Designing a minibinder against a bacterial DUF1499 protein

The target was a bacterial DUF1499 domain-containing protein: MKPFILLVIILFNGCTGTKPMNIGIKEGKLTQCPKTPNCVCSEYDQNDAEHYIQPIVYSSELETARVKLKSIIESLERTKIIKEESDYIYSEFTSKIMRFVDDVEFRFDDSNKQIHIRSASRIGRKDFGVNRKRIENIRSLFLK

The starting binder had 64 residues: QDDDDDDSEEEVIKLGFNRAMYNIAEAYKEIQEASGEEREAKMKELMQLITLLPEAVMKVLKNQ

Predicted structure:
């Protein structure tokens, strides 16, 4: 195996590491964003404009809202649903050219008719608004 | 679609490239200030970020 191919393989294995440990619901909520600005969350401090994003509102039954959201996610390019429960969806989004993977979680709070969201990049520090734009696009599709 | 900033292939490529290059540069700077296990963790992250740049090359090699 040529030295360049071995080096690239080593770097590639670094990108295929373990799944983030902060995925999932803990004590009824999504995990808070880290300090880096490549994360948005609706369960985060509303006064933190860098990380806060509004939840998606719905008016239907929970199952109807979940199926609608699932359909929207499946209609988007380079997405993969990783886990689905009655009130929770976890998906991976991969950017087209540079292959950044963002983890996107949705927690349905049916008593308040809100879908809480966390959208976060696995690596790096700054996402240039990619996570926020993704969620606003999904919100727009959901509210149509 | 809810807007049309995704209509330009050039703008999508530019955003992705700028995102990658910025994060590589910042990771490199942080390595200069780090030592021990912190430095090793930052080196690993830099390697992961750099892998994003040659992904297209790896796809070409795999398709040979």
């Amino acid at each position: 195996m040529k030295p360049f191919i071995l080096l690239v393989i080593i770097l590639f294995n670094g990108c295929t590491g373990t799944k983030p440990m902060n995925i999932g619901i803990k004590e009824g909520k999504l995990t808070q964003c880290p300090k880096t600005p490549n994360c948005v969350c609706s369960e985060y401090d509303q006064n933190d404009a860098e990380h806060y994003i509004q939840p998606i509102v719905y008016s239907s039954e929970l199952e109807t809202a979940r199926v609608k959201l699932k359909s929207i996610i499946e209609s988007l390019e380079r997405t993969k649903i990783i886990k689905e429960e009655s009130d929770y969806i976890y998906s991976e989004f991969t950017s087209k050219i540079m292959r950044f993977v963002d983890d996107v979680e949705f927690r349905f709070d049916d008593s308040n008719k809100q879908i809480h969201i966390r959208s976060a990049s696995r690596i790096g520090r700054k996402d240039f608004g990619v996570n926020r734009k993704r969620i606003e696009n999904i919100r727009s599709l959901f509210l149509k | 679609q809810d807007d049309d900033d995704d209509d330009s292939e050039e703008e999508v490529i530019k955003l992705g490239f700028n995102r990658a290059m910025y994060n590589i540069a910042e990771a490199y700077k942080e390595i200069q200030e780090a030592s021990g296990e912190e430095r090793e963790a930052k080196m690993k992250e830099l390697m992961q970020l750099i892998t994003l740049l040659p992904e297209a090359v790896m796809k070409v090699l795999k398709n040979q």

The binder's two helices lay against target loops carrying K96 to M98 and I123 to F128, and against strand residues R99, F100, D102 and S121. Its acidic N-terminal tail reached the target helix bearing K133. Nothing here was made or assayed, so every structure and binding effect is a computed prediction. All swaps were in the binder, and each design was compared with the parent sequence, meaning the best one so far.

Design 1. D4E lengthened a tail residue with no steady target contact, and N18K replaced a helix 1 residue that grazed target F128. The variant's affinity was estimated to be higher than the starting binder's, and both swaps were kept. E4 still found no partner, but K18 packed on F128. Lysine's long hydrocarbon stem can lie against an aromatic ring, making it the likelier contributor.

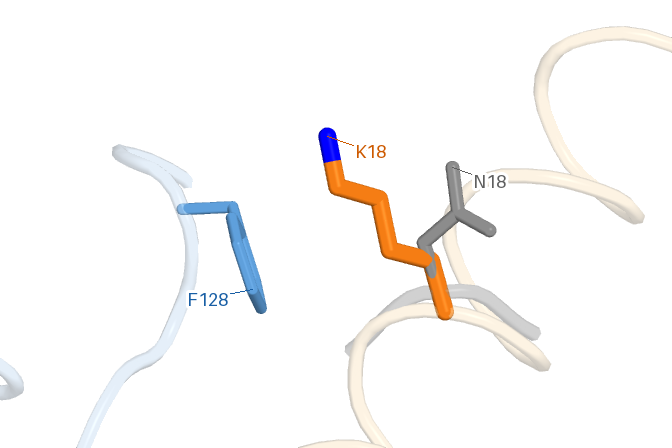
N18K beside target F128, with the old side chain gray, the new one orange and the target's residues blue. The close-ups each come from a single predicted structure, whose polar contacts are dashed; the text goes by what most predictions agree on, which may be fewer bonds.

Design 2. V12D changed a helix 1 residue at the edge of target K96. In helix 2, Q48L and L49F changed residues that both packed on target I123, with L49 also on F100. This binder was predicted to underperform the parent sequence badly and was dropped. No reliable pose emerged. A rigid ring at 49 may have crowded the hydrophobic patch, though the other swaps could share the blame.

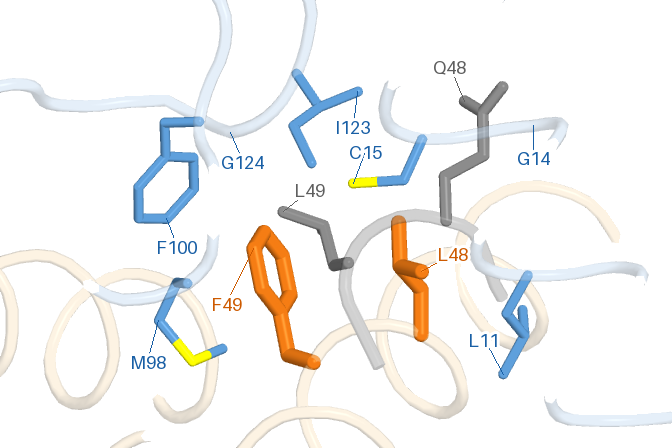
L49F and Q48L near target residues including M98, F100 and I123.

Design 3. K18L replaced the lysine on target F128, and E55D shortened a glutamate that packed on target R99 and formed a salt bridge with it. Predicted binding came out weaker, so the parent sequence stayed. L18 still packed on F128, while D55 held the salt bridge but lost the packing, perhaps because aspartate is one methylene shorter.

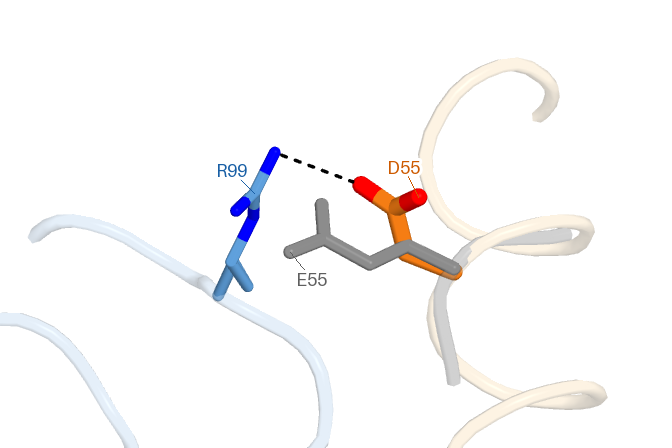
E55D beside target R99, with the old binder laid onto the new pose.

Design 4. R19F replaced an arginine that packed on target F100, D127 and F128, paired with D102 and hydrogen-bonded to S121. E26Q altered a glancing contact with target R125, and E55I replaced the partner of R99. The variant's modelled binding fell far short of the parent's, and it was discarded. It had no dependable pose. Phenylalanine can supply neither arginine's charge nor its hydrogen bonds, a plausible cause, although the salt bridge at 55 was also forfeited.

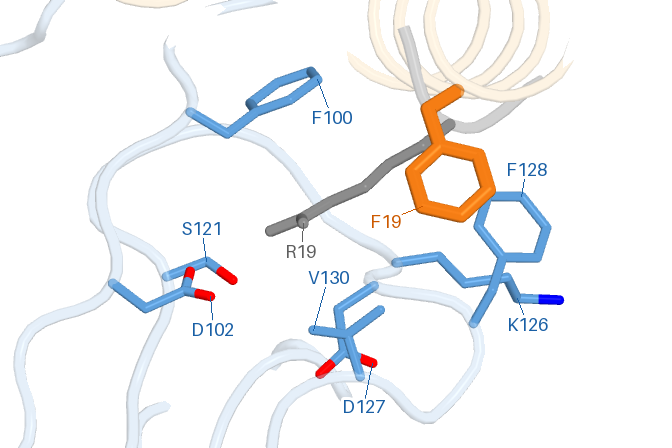
R19F among target residues including F100, D102, S121 and F128.

Design 5. E10Q and A27L changed helix 1 residues that had no steady hold on the target. According to the structural model, they increased binding, and this became the parent sequence. Q10 stayed free, while L27 packed on target R125, probably reaching where alanine could not. Elsewhere, binder E45 gained packing on target I123, and binder D7 lost a salt bridge to K133.

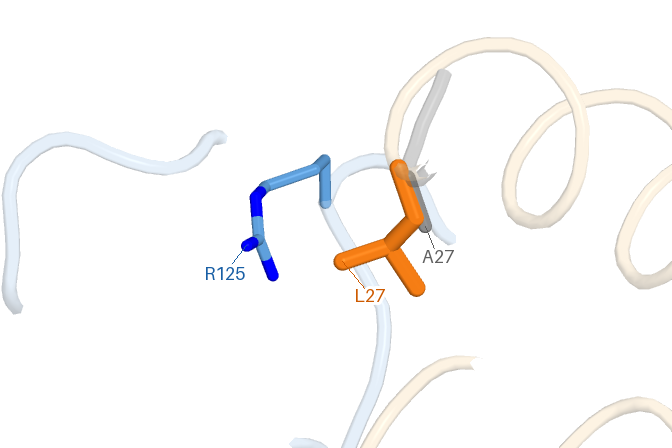
A27L beside target R125.

Design 6. K18P and E55P replaced the helical residues that met target F128 and R99, respectively. Where these swaps were made, predicted affinity dropped sharply, and neither was kept. The binder could not be placed with confidence. Proline lacks the backbone NH that a helix needs, so both helices may have been distorted.

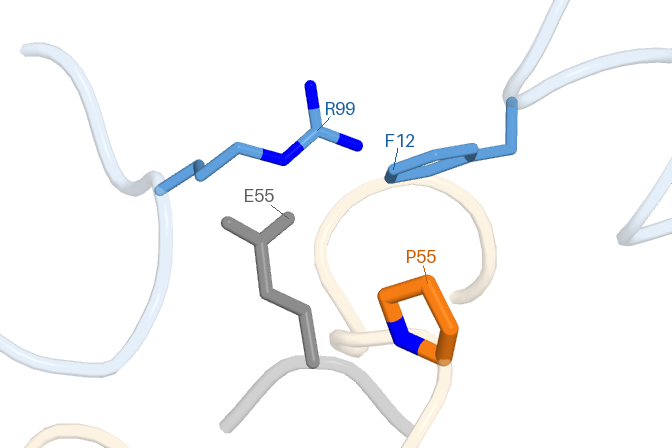
E55P with target F12 and R99.

Design 7. E26V changed the residue brushing target R125, L52K replaced a leucine packed on target M98, and P54Q changed a helix 2 residue with no steady contact. Affinity was estimated to exceed the parent's, and all three were carried forward. K52 packed on target F100 and I123 and hydrogen-bonded to the R99 backbone, apparently using both its stem and its amine. V26 still only brushed R125. Q54 stayed free, but removing proline may have steadied the helix.

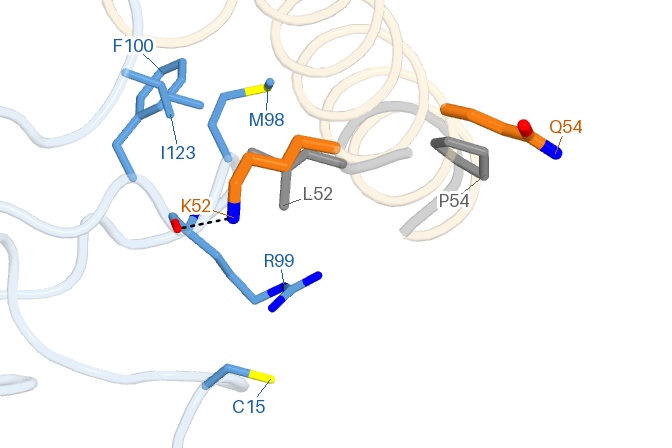
L52K and P54Q near target residues including M98, R99, F100 and I123.

Design 8. Y22P replaced a tyrosine packed on target K126 and F128, and A56S an alanine resting on target I97 and M98. This binder was expected to do far worse than the parent sequence, which remained in place. No convincing pose was found. Proline probably disturbed helix 1 as well as removing the ring, and serine's hydroxyl may have suited its greasy neighbours poorly.

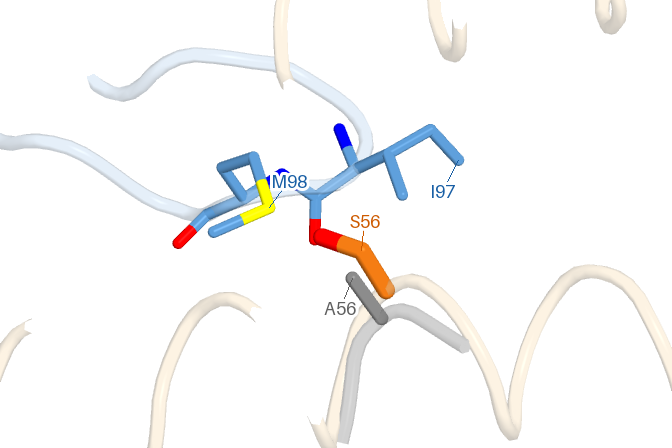
A56S beside target I97 and M98, with the variant laid onto the earlier design's pose.

Design 9. I13L changed the residue on target I97, E30Q neutralized a salt-bridge partner of target R125, and L49D replaced the leucine on target F100 and I123. With these swaps, computed binding came out much weaker, and the design was set aside. Its pose was uncertain. Burying a carboxylate at 49 would be costly, and together with design 2 this suggested, without isolating it, a need for a moderately sized hydrophobic residue there.

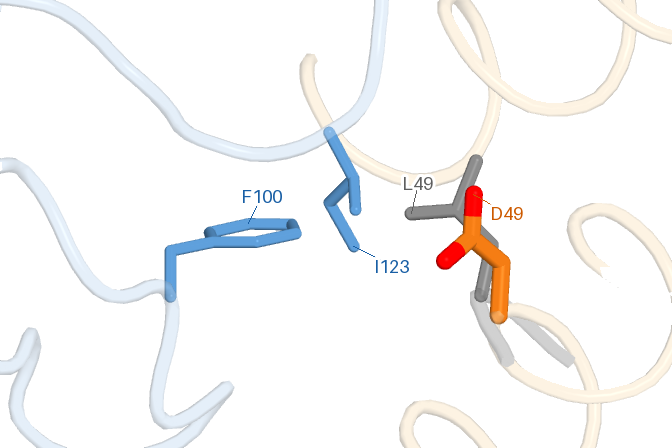
L49D beside target F100 and I123, with the variant laid onto the earlier design's pose.

Design 10. D5L and D7L replaced tail aspartates that by then had no steady contacts, and Q48E changed a residue just touching target I123. The variant's predicted binding outperformed the parent's, and it took over. L5 packed on target V130, K133 and R134, L7 on K133, and E48 on I123. Binder E4 also gained packing on target F93 and a salt bridge to R134. The leucines seemed to anchor the tail, since even a basic helix offers hydrocarbon stems to lean on.

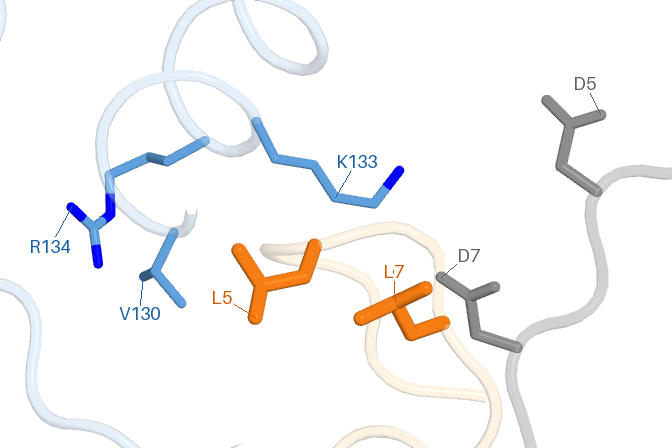
D5L and D7L with target V130, K133 and R134, the old binder laid onto the new pose.

Design 11. A20L and L53F enlarged two residues packed on target M98. According to the model, they decreased binding, so neither was retained. L20 touched M98 and F100, but F53 had no steady contact. The pose shifted, and binder E4 lost its hold on target F93, R134 and N137. The extra bulk may have nudged the binder out of place.

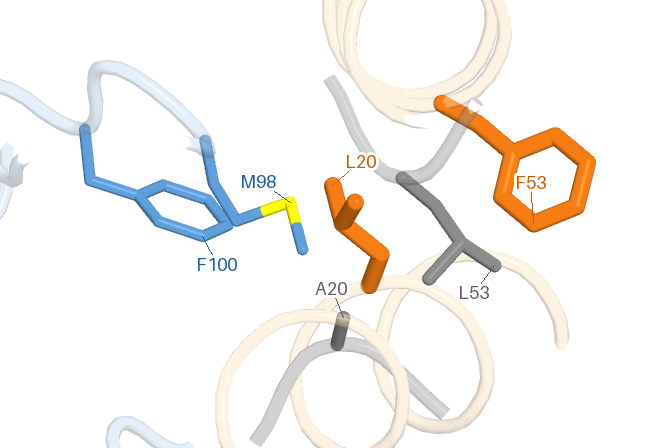
A20L and L53F with target M98 and F100.

Design 12. L15A trimmed the leucine on target V130, and E30P replaced a partner of target R125. E45K changed a glutamate that also paired with R125, packed on I123 and hydrogen-bonded to the G124 backbone. Predicted affinity plunged, and the parent sequence stood. No trustworthy pose remained. R125 would have lost both acidic partners and faced a like charge, though the helical proline and smaller residue at 15 could also have mattered.

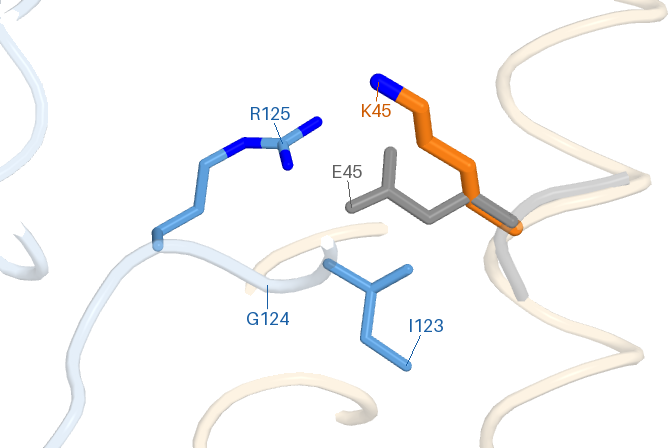
E45K near target I123, G124 and R125, with the variant laid onto the earlier design's pose.

Design 13. E9L replaced a glutamate that packed on and paired with target K96, and K44A shortened a residue with no steady contact. Affinity was estimated to be close to the parent's, and the swaps were not adopted. L9 merely grazed target I97. In the tail, binder Q1 gained backbone hydrogen bonds to target S75 and E77, and D3 replaced E4 on target F93. Either the K96 salt bridge mattered little or the rearranged tail made up for it.

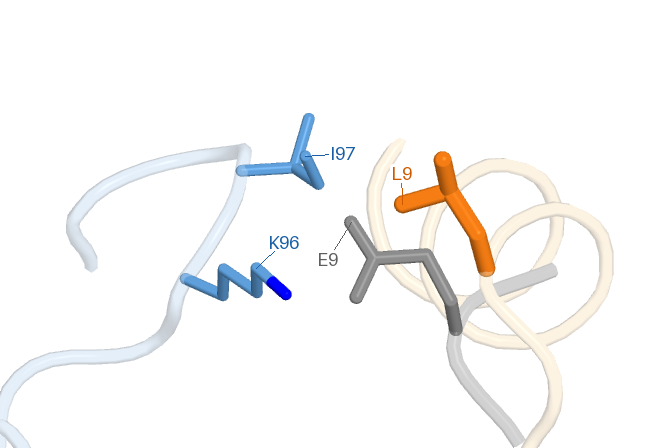
E9L near target K96 and I97.

Design 14. E4M replaced a glutamate that paired with target R78 and R134, packed on F93 and R134, and made a backbone hydrogen bond to N137. K44S and K59E changed helix 2 lysines without steady contacts. This binder was predicted to outbind the parent sequence and succeeded it. M4 packed on target V130, K133 and R134, largely taking over from binder L5 and L7, while binder D3 settled on F93 and R134. S44 stayed free. E59 packed on target I97 and paired with R99, so a better-seated tail and a new charge pair may both have helped.

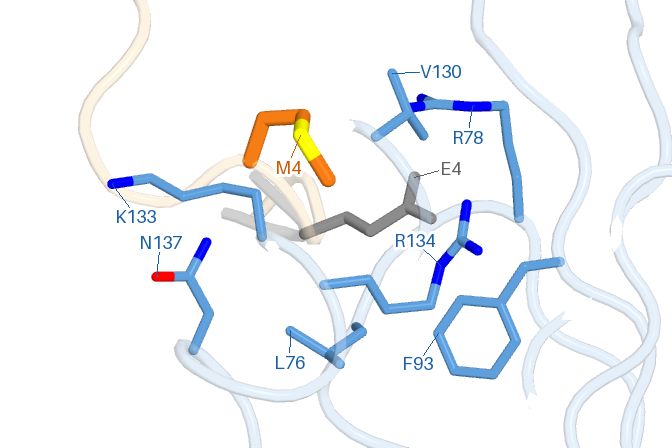
E4M among target residues including F93, V130, K133 and R134.

Design 15. M4D replaced the methionine on the target helix, L15I altered the residue on target V130, and E48Q neutralized the one on target I123. Modelled binding came out weaker, and the parent sequence was retained. D4 packed on target L76 and F93 and paired with R134, and binder L5 returned to V130, but binder Q1 and D3 lost contacts. Q48 still packed on I123, whereas I15 scarcely reached V130. The shifted tail or looser packing at 15 could explain the decline.

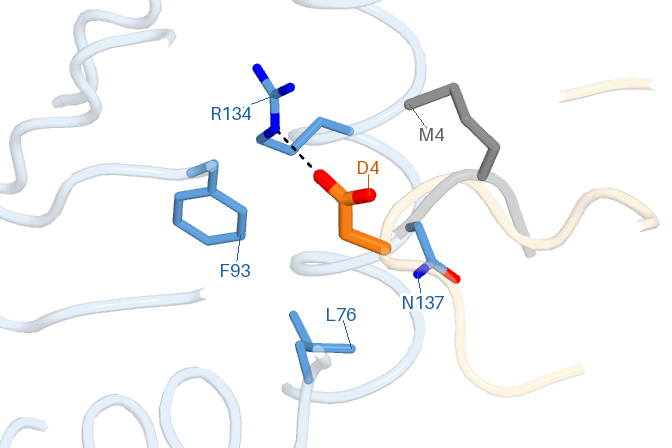
M4D with target L76, F93, R134 and N137, the old binder laid onto the new pose.

Design 16. M4I changed the methionine on target V130, K133 and R134, and G16S a glycine skimming target M98 and F100. R19Y replaced the arginine lodged among target F100, D102, S121, D127, F128 and V130. The variant's computed binding trailed the parent's by a wide margin, and it was rejected. I4 only grazed K133, S16 packed on I97, and Y19 kept just F128. As in design 4, a ring probably could not stand in for arginine, though the tail also lost contacts.

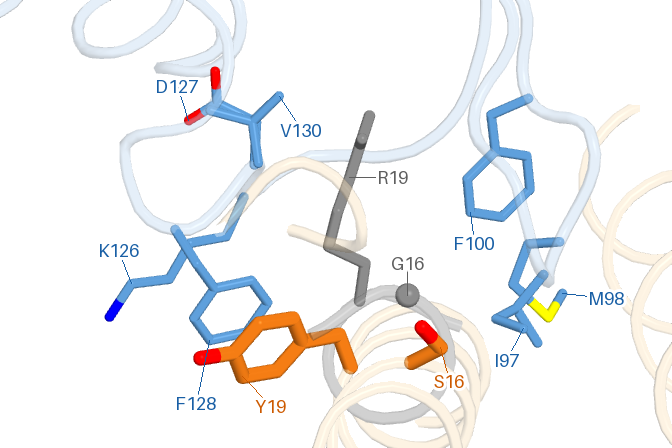
R19Y and G16S near target residues including I97, M98, F100 and F128.

Design 14 was the best overall, with a confidently modelled interface and predicted binding far stronger than the start's: QDDMLDLSEQEVIKLGFKRAMYNIAVLYKEIQEASGEEREAKMSELMELITKLQEAVMEVLKNQ

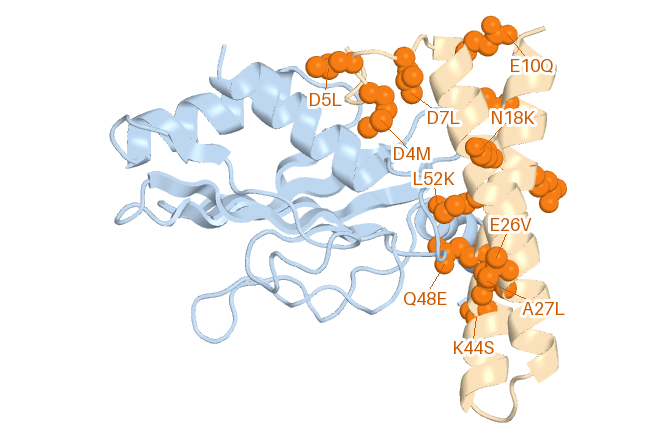
The final complex, with the target pale blue, the binder pale orange and side chains that differ from the start as orange spheres.

The predictions favored a binder with arginine at 19 to meet target D102 and S121, and with K18 and Y22 against target F128. Around target I97, M98, F100 and I123, they favored hydrophobic I13, F17, L49 and L53, small alanines at 20 and 56, and a lysine at 52 that reached the R99 backbone. Glutamates at 30 and 45 suited target R125, and one at 59 suited R99, while the better designs also kept E55 and L27. In the tail, they favored methionine at 4 and leucine at 5 against the target helix, with acidic neighbours for R78, K133 and R134. They disfavored helical prolines, rings at 19, a ring or charge at 49, extra bulk against M98 and a positive charge at 45. Because swaps always came in groups, each single-position preference remained an inference.